# Nanobody mutations against a DUF7673 protein

The starting design is a nanobody that sits on a DUF7673 domain-containing protein from Betaproteobacteria, using all three CDR loops.

Target: MTENPNAGAAALPPAMQAPMVSSHPDPEVRAAFNRMYEERARREAERPKVDAEGREALGRLFKVAQSDTGQARRVAAFLLGCYNGERFPFDLTDFRGLDYGLFDDCLLVLRMDYQPRQEVHRYFDQGGLRFEQLAKDHGLTDVYKLRRELDDLRAGRGPG

Starting nanobody: QVQLQESGGGLVQAGGSLRLSCAASEHSYAISFVGWFRQAPGKEREFVAAIKLSDGSTYYADSVKGRFTISRDNAKRTQYLQMSSLKPEDTAVYYCAASLARRLWYNAEQWDYWGQGTQVTVSS

The predicted pose of the binder on its target:
């Protein structure tokens, strides 16, 4: 599992290269710019750890989603929501049904996926097929497929 | 497996127009974006244009805005790239593509299905 190597490693991000001094005459505005640059720099420094922990959590969650435990469907629904929330909407109250460790793993994935380097399925070999199969295995509703089937039935093109 | 087939490439004079077509072998509810990339010799594959299938939104690289138009016939599972005001810099192999991704459509590495490519050559 690899991302585009060295694409961003050759130079510091613009925020990392920015001078720490704003020339704005208002001291409160200068302070606000400095706080913004410091926060941006802190987040960039954390990215390797956030991505590493998120990737490992994603792997653990996928394994749980493939199991026959009572929480597997809820974990699968979360993963499919990250993958394509327009097709597979995720009910946030389903988090209340997860054990602490699974919920913490979901949060790690969300932290990584907040500013993603790649889509969640790209972390897996043949990830598109694997995520689609996961949805089928749990009977998760694909909203676009359902809408199409309803339109076909209304037009007299349905199965029967 | 979705298979993509491009057509419509060729040789064209600068300032001319060309229309590329790309047909998909089968329907897939999983596809979020369809689009076009291009690759000139010795360069990386770069984004040209895309359509988000859920709402029909279109996206273009800055280098082609105003000159290229992407469109889609969903019933035929075919996307088109209408290229106008062509420049020698547009010379490349053009690739049709489809993606499961929802957010990283500009990044070629995030696209899941690719055609074999069709050559477009713009002579000066």
């Amino acid at each position: 599992m690899t991302e585009n190597p060295n694409a961003g490693a050759a130079a510091l991000p613009p925020a990392m290269q920015a001078p720490m001094v704003s020339s704005h005459p208002d001291p409160e505005v200068r302070a606000a710019f400095n706080r913004m640059y410091e926060e941006r720099a802190r987040r960039e420094a954390e990215r390797p750890k956030v991505d590493a922990e998120g990737r490992e959590a994603l792997g653990r969650l996928f394994k749980v989603a493939q199991s026959d435990t009572g929480q597997a469907r809820r974990v699968a629904a979360f993963l499919l929501g990250c993958y394509n929330g327009e097709r597979f909407p995720f009910d946030l109250t389903d988090f209340r049904g997860l054990d602490y460790g699974l919920f913490d793993d979901c949060l790690l994935v969300l932290r990584m996926d907040y500013q993603p380097r790649q889509e969640v399925h790209r972390y897996f070999d043949q990830g598109g097929l694997r995520f689609e199969q996961l949805a089928k295995d749990h009977g998760l509703t694909d909203v676009y497929k359902l809408r199409r089937e309803l339109d076909d039935l209304r037009a007299g093109r349905g199965p029967g | 497996q979705v298979q993509l087939q491009e057509s419509g490439g060729g040789l064209v004079q600068a300032g001319g127009s060309l229309r590329l077509s790309c047909a998909a072998s089968e329907h897939s509810y999983a596809i979020s974006f369809v689009g076009w990339f291009r690759q000139a010799p010795g360069k990386e594959r770069e984004f040209v244009a895309a359509i988000k299938l859920s709402d029909g939104s279109t996206y273009y690289a800055d280098s082609v805005k105003g000159r290229f138009t992407i469109s889609r016939d969903n019933a035929k599972r075919t996307q088109y790239l209408q290229m106008s005001s062509l420049k020698p810099e547009d010379t490349a192999v053009y690739y049709c593509a489809a993606s499961l991704a929802r957010r990283l459509w500009y990044n070629a590495e995030q696209w899941d299905y690719w055609g074999q490519g069709t050559q477009v050559t713009v002579s000066s």

CDR1 meets the target's Asn84, Arg87, Glu132, Lys145 and Arg148, and CDR2 reaches its Glu86 and Tyr144. CDR3 lies along target Gln118 to Arg122 and also touches the region around Asn84. Numbering is sequential along each chain, with no antibody scheme. All structures and effects on binding described here come from computation rather than experiment.

## Histidine 27 to tyrosine, alanine 30 to tyrosine

Problem: In CDR1, His27 grazes target Arg148 and Ala30 rests on target Glu132. What happens when both become tyrosine?

Solution: The variant is a poorer predicted binder. It has no reliable pose, and the effects of the two rings cannot be separated.

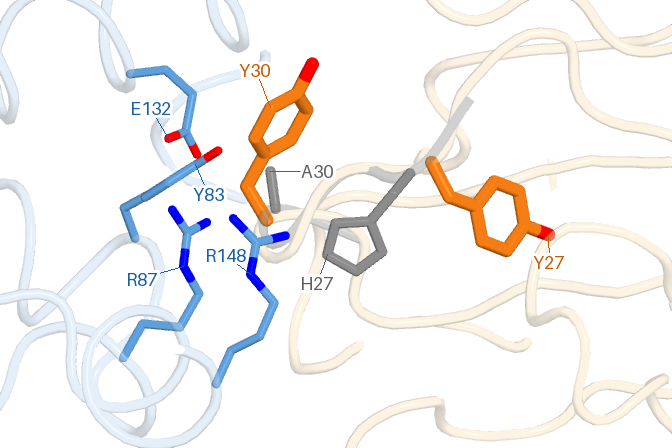
Histidine 27 and alanine 30 to tyrosine, old side chains gray and new orange, with target Glu132 and Arg148 in blue. Each close-up shows one of several predicted models, with close polar atoms joined by dashes; only those that persist from model to model count as bonds in the text.

## Alanine 30 to serine

Problem: Ala30 sets its methyl group against target Glu132. What does adding a hydroxyl do?

Solution: Serine makes a poorer predicted binder. No dependable pose emerges, but the size change is small, so this spot may prefer a nonpolar side chain.

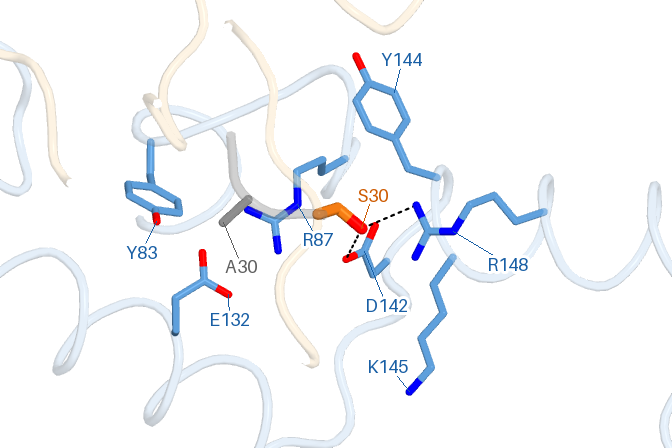
Alanine 30 to serine, with target Tyr83, Arg87 and Glu132.

## Arginine 102 to histidine, glutamate 109 to arginine

Problem: In CDR3, Arg102 touches target Asn84 and forms a salt bridge with Glu86, while Glu109's backbone hydrogen-bonds to target Arg122. How do these mutations fare?

Solution: Together they give a poorer predicted binder, whose placement is uncertain. Histidine is shorter than arginine and mostly neutral, so a lost salt bridge is one possible cause.

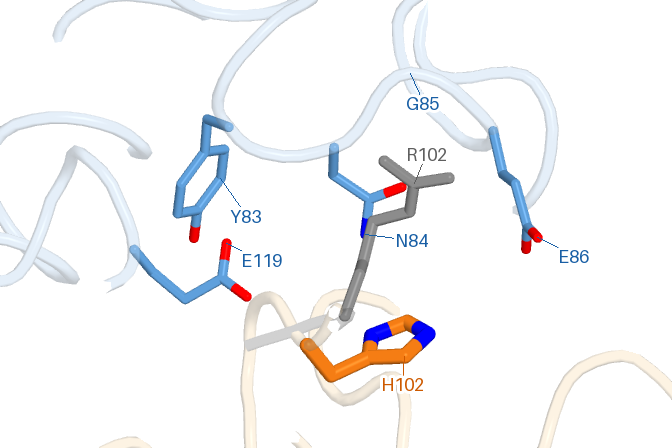
Arginine 102 to histidine, with target Asn84 and Glu86.

## Arginine 102 to glutamate, arginine 103 to asparagine

Problem: Arg102 pairs with target Glu86, and Arg103 with target Asp113 and Glu119. What follows from reversing one charge and removing the other?

Solution: This is a far poorer predicted binder, with no trustworthy pose. Glutamate may be repelled by this acidic surface, though neither mutation is tested alone.

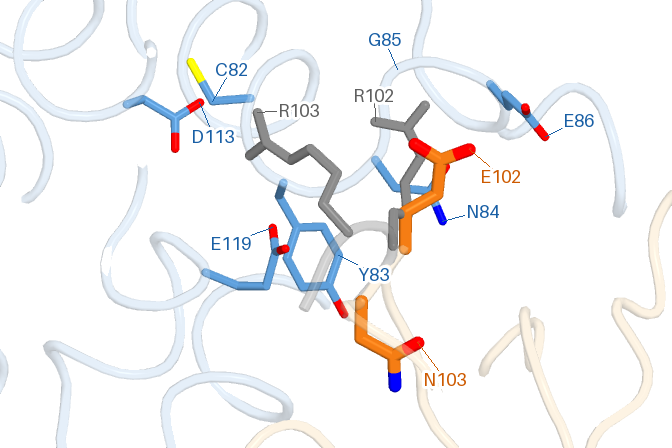
Arginine 102 to glutamate and arginine 103 to asparagine, with target Glu86, Asp113 and Glu119.

## Tyrosine 29 to tryptophan, arginine 103 to tyrosine

Problem: Tyr29 in CDR1 leans on target Lys145 and Arg148, and its backbone bonds to Arg87. The binder's Arg103 bridges to target Asp113 and Glu119. What do the new aromatics do?

Solution: The variant is a better predicted binder and becomes the current lead. Trp29 touches target Arg148, Tyr103 meets target Asn6, and the unchanged Trp105 gains packing and a hydrogen bond with target Glu119. These contacts may offset losing the salt bridges of binder positions 102 and 103 and Ser32's bond to target Asn84. Neither mutation can claim sole credit.

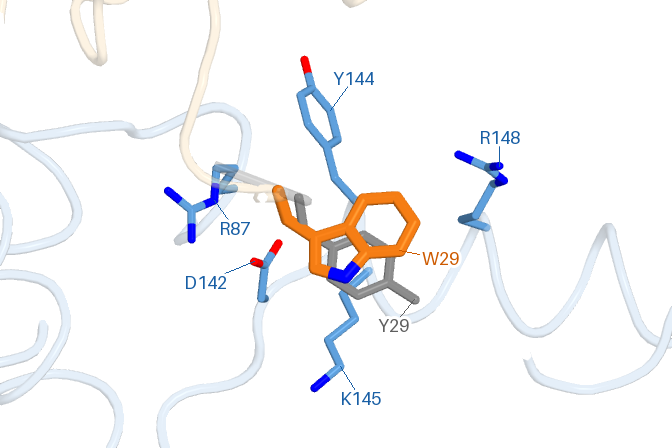
Tyrosine 29 to tryptophan, with target Arg87, Lys145 and Arg148.

## Serine 54 to lysine, tryptophan 105 to isoleucine

Problem: Ser54 in CDR2 touches target Tyr144. Trp105 in CDR3 covers target Pro116 through Glu119. How do lysine and isoleucine compare?

Solution: They make a poorer predicted binder. Lys54 and Arg102 both gain salt bridges to target Glu86, but Ile105 holds no lasting contact. Losing the ring probably outweighs the added charge pairs.

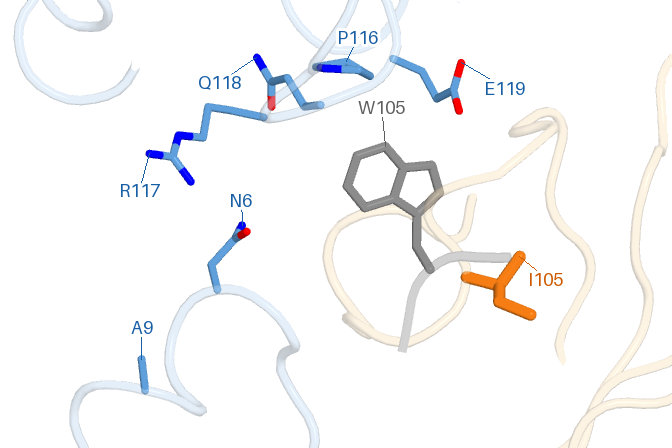
Tryptophan 105 to isoleucine, with target Pro116 through Glu119.

## Tryptophan 105 to tyrosine

Problem: Trp105 both covers that target loop and hydrogen-bonds to its Glu119. What happens with tyrosine's smaller ring?

Solution: A better predicted binder results, and it becomes the current lead. Tyr105 keeps the hydrogen bond and touches target Asn4, while Tyr103 and Tyr106 gain contacts with target Pro5 and Glu3. The slimmer ring may help CDR3 settle against the target's N-terminal segment.

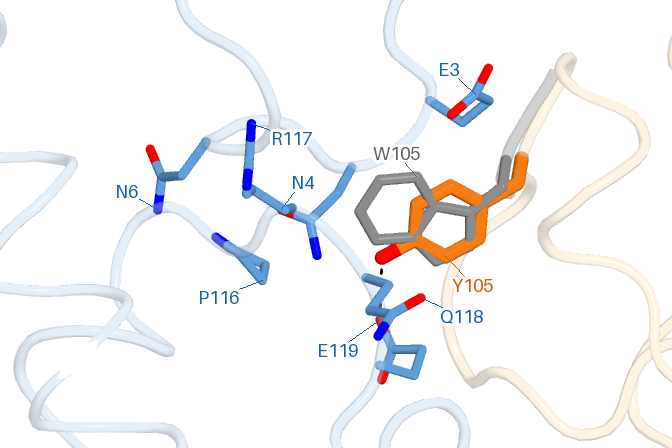
Tryptophan 105 to tyrosine, with target Glu3, Asn4 and Glu119.

## Glutamate 109 to glutamine

Problem: Glu109 bonds to target Arg122 through its backbone. Does neutralizing the side chain matter?

Solution: Predicted binding is about the same, so the current lead stays. Gln109 keeps the backbone bond, which suggests the charge contributes little.

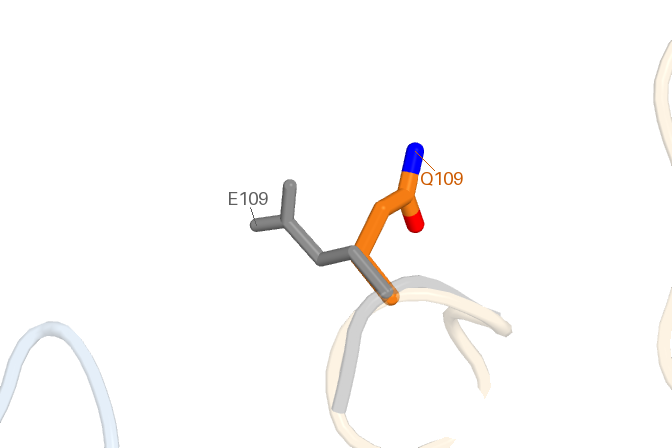
Glutamate 109 to glutamine, with no target residue near enough to draw.

## Alanine 101 to histidine, asparagine 107 to arginine

Problem: In CDR3, Ala101 sits against target Glu119, and Asn107 has no consistent partner. What do larger side chains bring?

Solution: The variant is a far poorer predicted binder and cannot be placed reliably. Histidine may crowd a snug site, but the arginine could also be responsible.

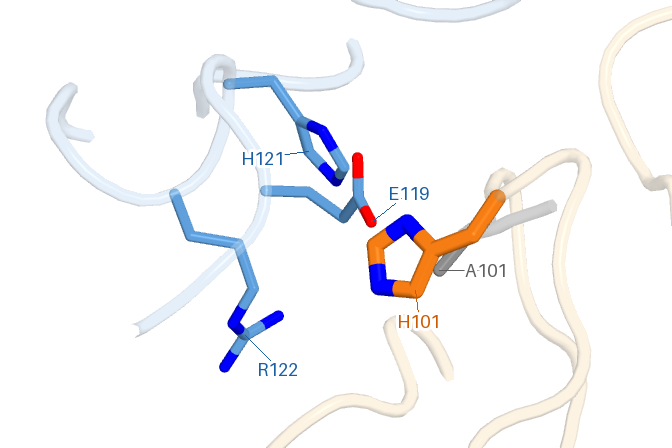
Alanine 101 to histidine, with target Glu119, His121 and Arg122.

## Alanine 30 to tyrosine, leucine 104 to asparagine

Problem: Ala30 contacts target Glu132, and Leu104 in CDR3 only brushes target Glu3 and Asn4. How does this pair of mutations fare?

Solution: It yields a far poorer predicted binder without a settled pose. Both variants carrying Tyr30 lose ground, hinting that the ring fits badly, although each has a second mutation.

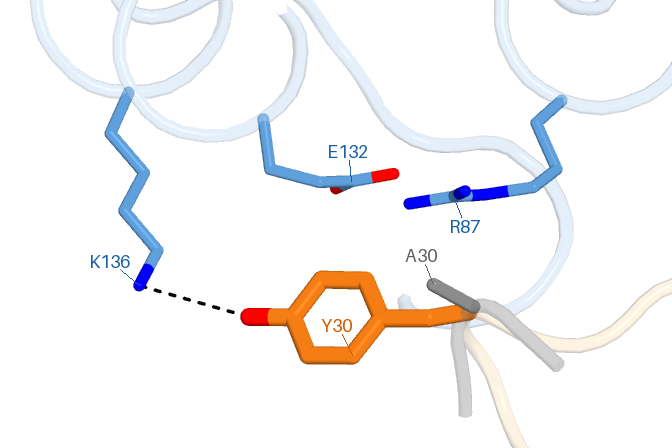
Alanine 30 to tyrosine, with target Arg87, Glu132 and Lys136.

## Serine 54 to glycine

Problem: Ser54 now lightly touches target Tyr144. What if its side chain is removed?

Solution: The variant is a comparable predicted binder and is not kept. Gly54 makes no stable contact, so the serine's touch appears dispensable.

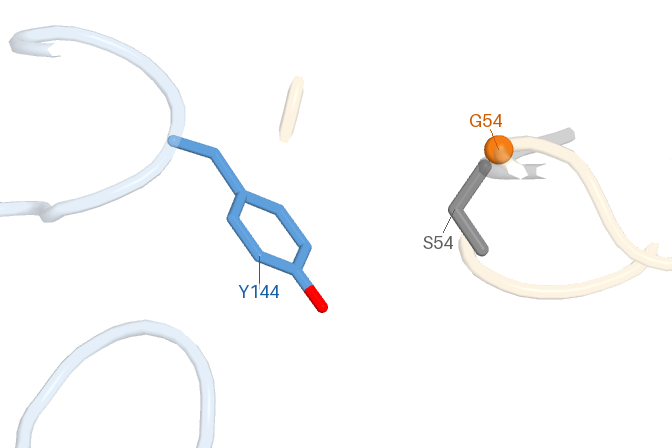
Serine 54 to glycine, with target Tyr144.

## Tyrosine 105 to aspartate, aspartate 112 to leucine

Problem: Tyr105 touches target Asn4 and bonds to Glu119. Asp112 in CDR3 hydrogen-bonds to target His121 and forms a salt bridge with Arg122. What comes of changing both?

Solution: This is a far poorer predicted binder, lacking a credible pose. Asp105 may repel target Glu119, and leucine cannot supply aspartate's polar bonds. Either could explain the loss.

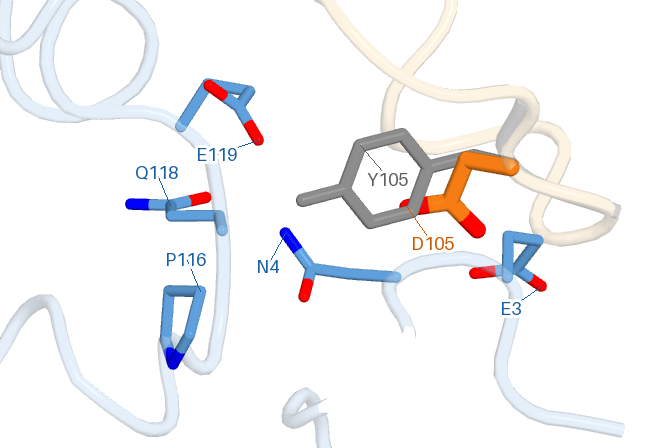
Tyrosine 105 to aspartate, overlaid on the earlier design's pose, with target Asn4 and Glu119.

## Aspartate 112 to tyrosine

Problem: Asp112 engages His121 and Arg122 on a target helix. How does tyrosine do in its place?

Solution: This mutation alone makes a far poorer predicted binder. The pose is uncertain, but a short acid probably suits this pair in a way a bulky neutral side chain cannot.

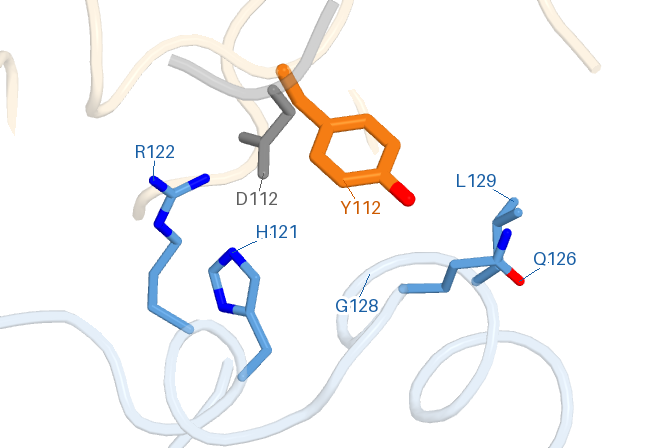
Aspartate 112 to tyrosine, with target His121 and Arg122.

## Alanine 30 to methionine, glutamine 110 to methionine

Problem: Ala30 rests on target Glu132. Gln110 in CDR3 touches target Gln118 and bonds to the backbone of Arg117. What do two methionines do?

Solution: They give a far better predicted binder, now the current lead. Met30 reaches target Leu129 as well as Glu132. Met110 lies against target Arg117 and Gln118, and its backbone bonds to Arg122. Elsewhere, His27 meets target Leu129, Ser32 regains its bond to target Asn84, and Lys52 pairs with target Glu86, while a few contacts lapse, including Trp29's with target Arg148. Flexible nonpolar chains plausibly improve the fit, but each mutation's share is unknown.

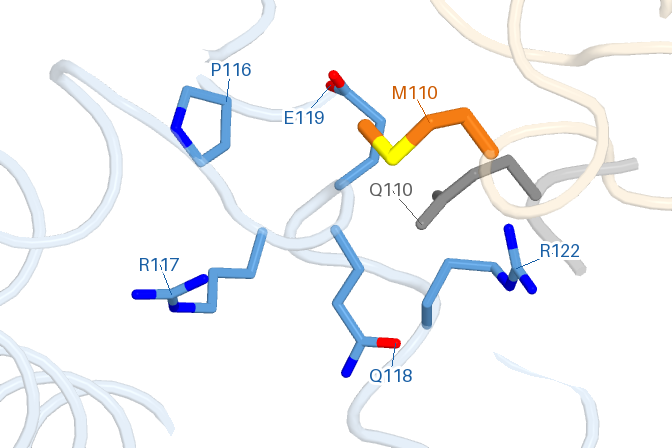
Glutamine 110 to methionine, with target Arg117, Gln118 and Arg122.

## Glutamate 109 to arginine

Problem: Glu109 still holds target Arg122 through its backbone. What does reversing its charge do?

Solution: Predicted binding is essentially unchanged, and the current lead stands. Arg109 keeps that bond and adds one to the backbone of target Arg117, without evident benefit. This tolerance points to His102 as the likelier problem in the earlier pair, though the background differs.

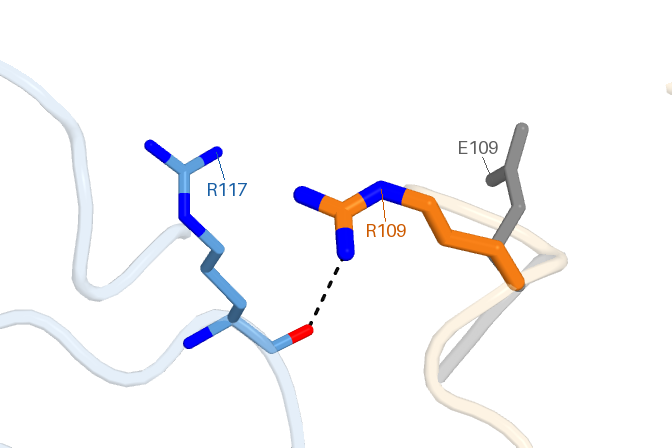
Glutamate 109 to arginine, with target Arg117.

## What this target wants

The best design, a far better predicted binder than the start, carries tyrosine 29 to tryptophan, alanine 30 to methionine, arginine 103 to tyrosine, tryptophan 105 to tyrosine and glutamine 110 to methionine.

Final nanobody: QVQLQESGGGLVQAGGSLRLSCAASEHSWMISFVGWFRQAPGKEREFVAAIKLSDGSTYYADSVKGRFTISRDNAKRTQYLQMSSLKPEDTAVYYCAASLARYLYYNAEMWDYWGQGTQVTVSS

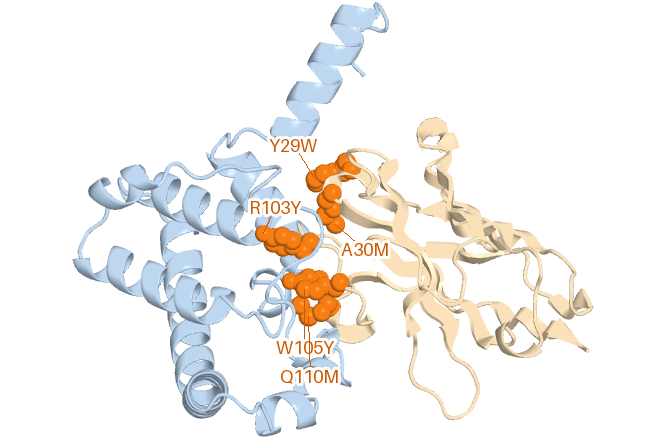
The final complex, with the target pale blue, the binder pale orange and the mutated side chains as orange spheres.

The predictions most clearly favor two CDR3 features: aspartate at 112 facing target His121 and Arg122, and tyrosine at 105, bonding to target Asn4 and Glu119. Paired mutations also support methionine at 30 against target Leu129 and Glu132, methionine at 110 along target Arg117 and Gln118, and aromatics at 29 and 103. More tentatively, they favor keeping Arg102 beside target Glu86 and a small residue at binder position 101.

The predictions disfavor serine at 30 and tyrosine at 112, and probably also tyrosine at 30, loss of the positive charge at 102 and loss of the ring at 105. Binder position 109 tolerates changes of charge, and 54 tolerates glycine, with no predicted gain.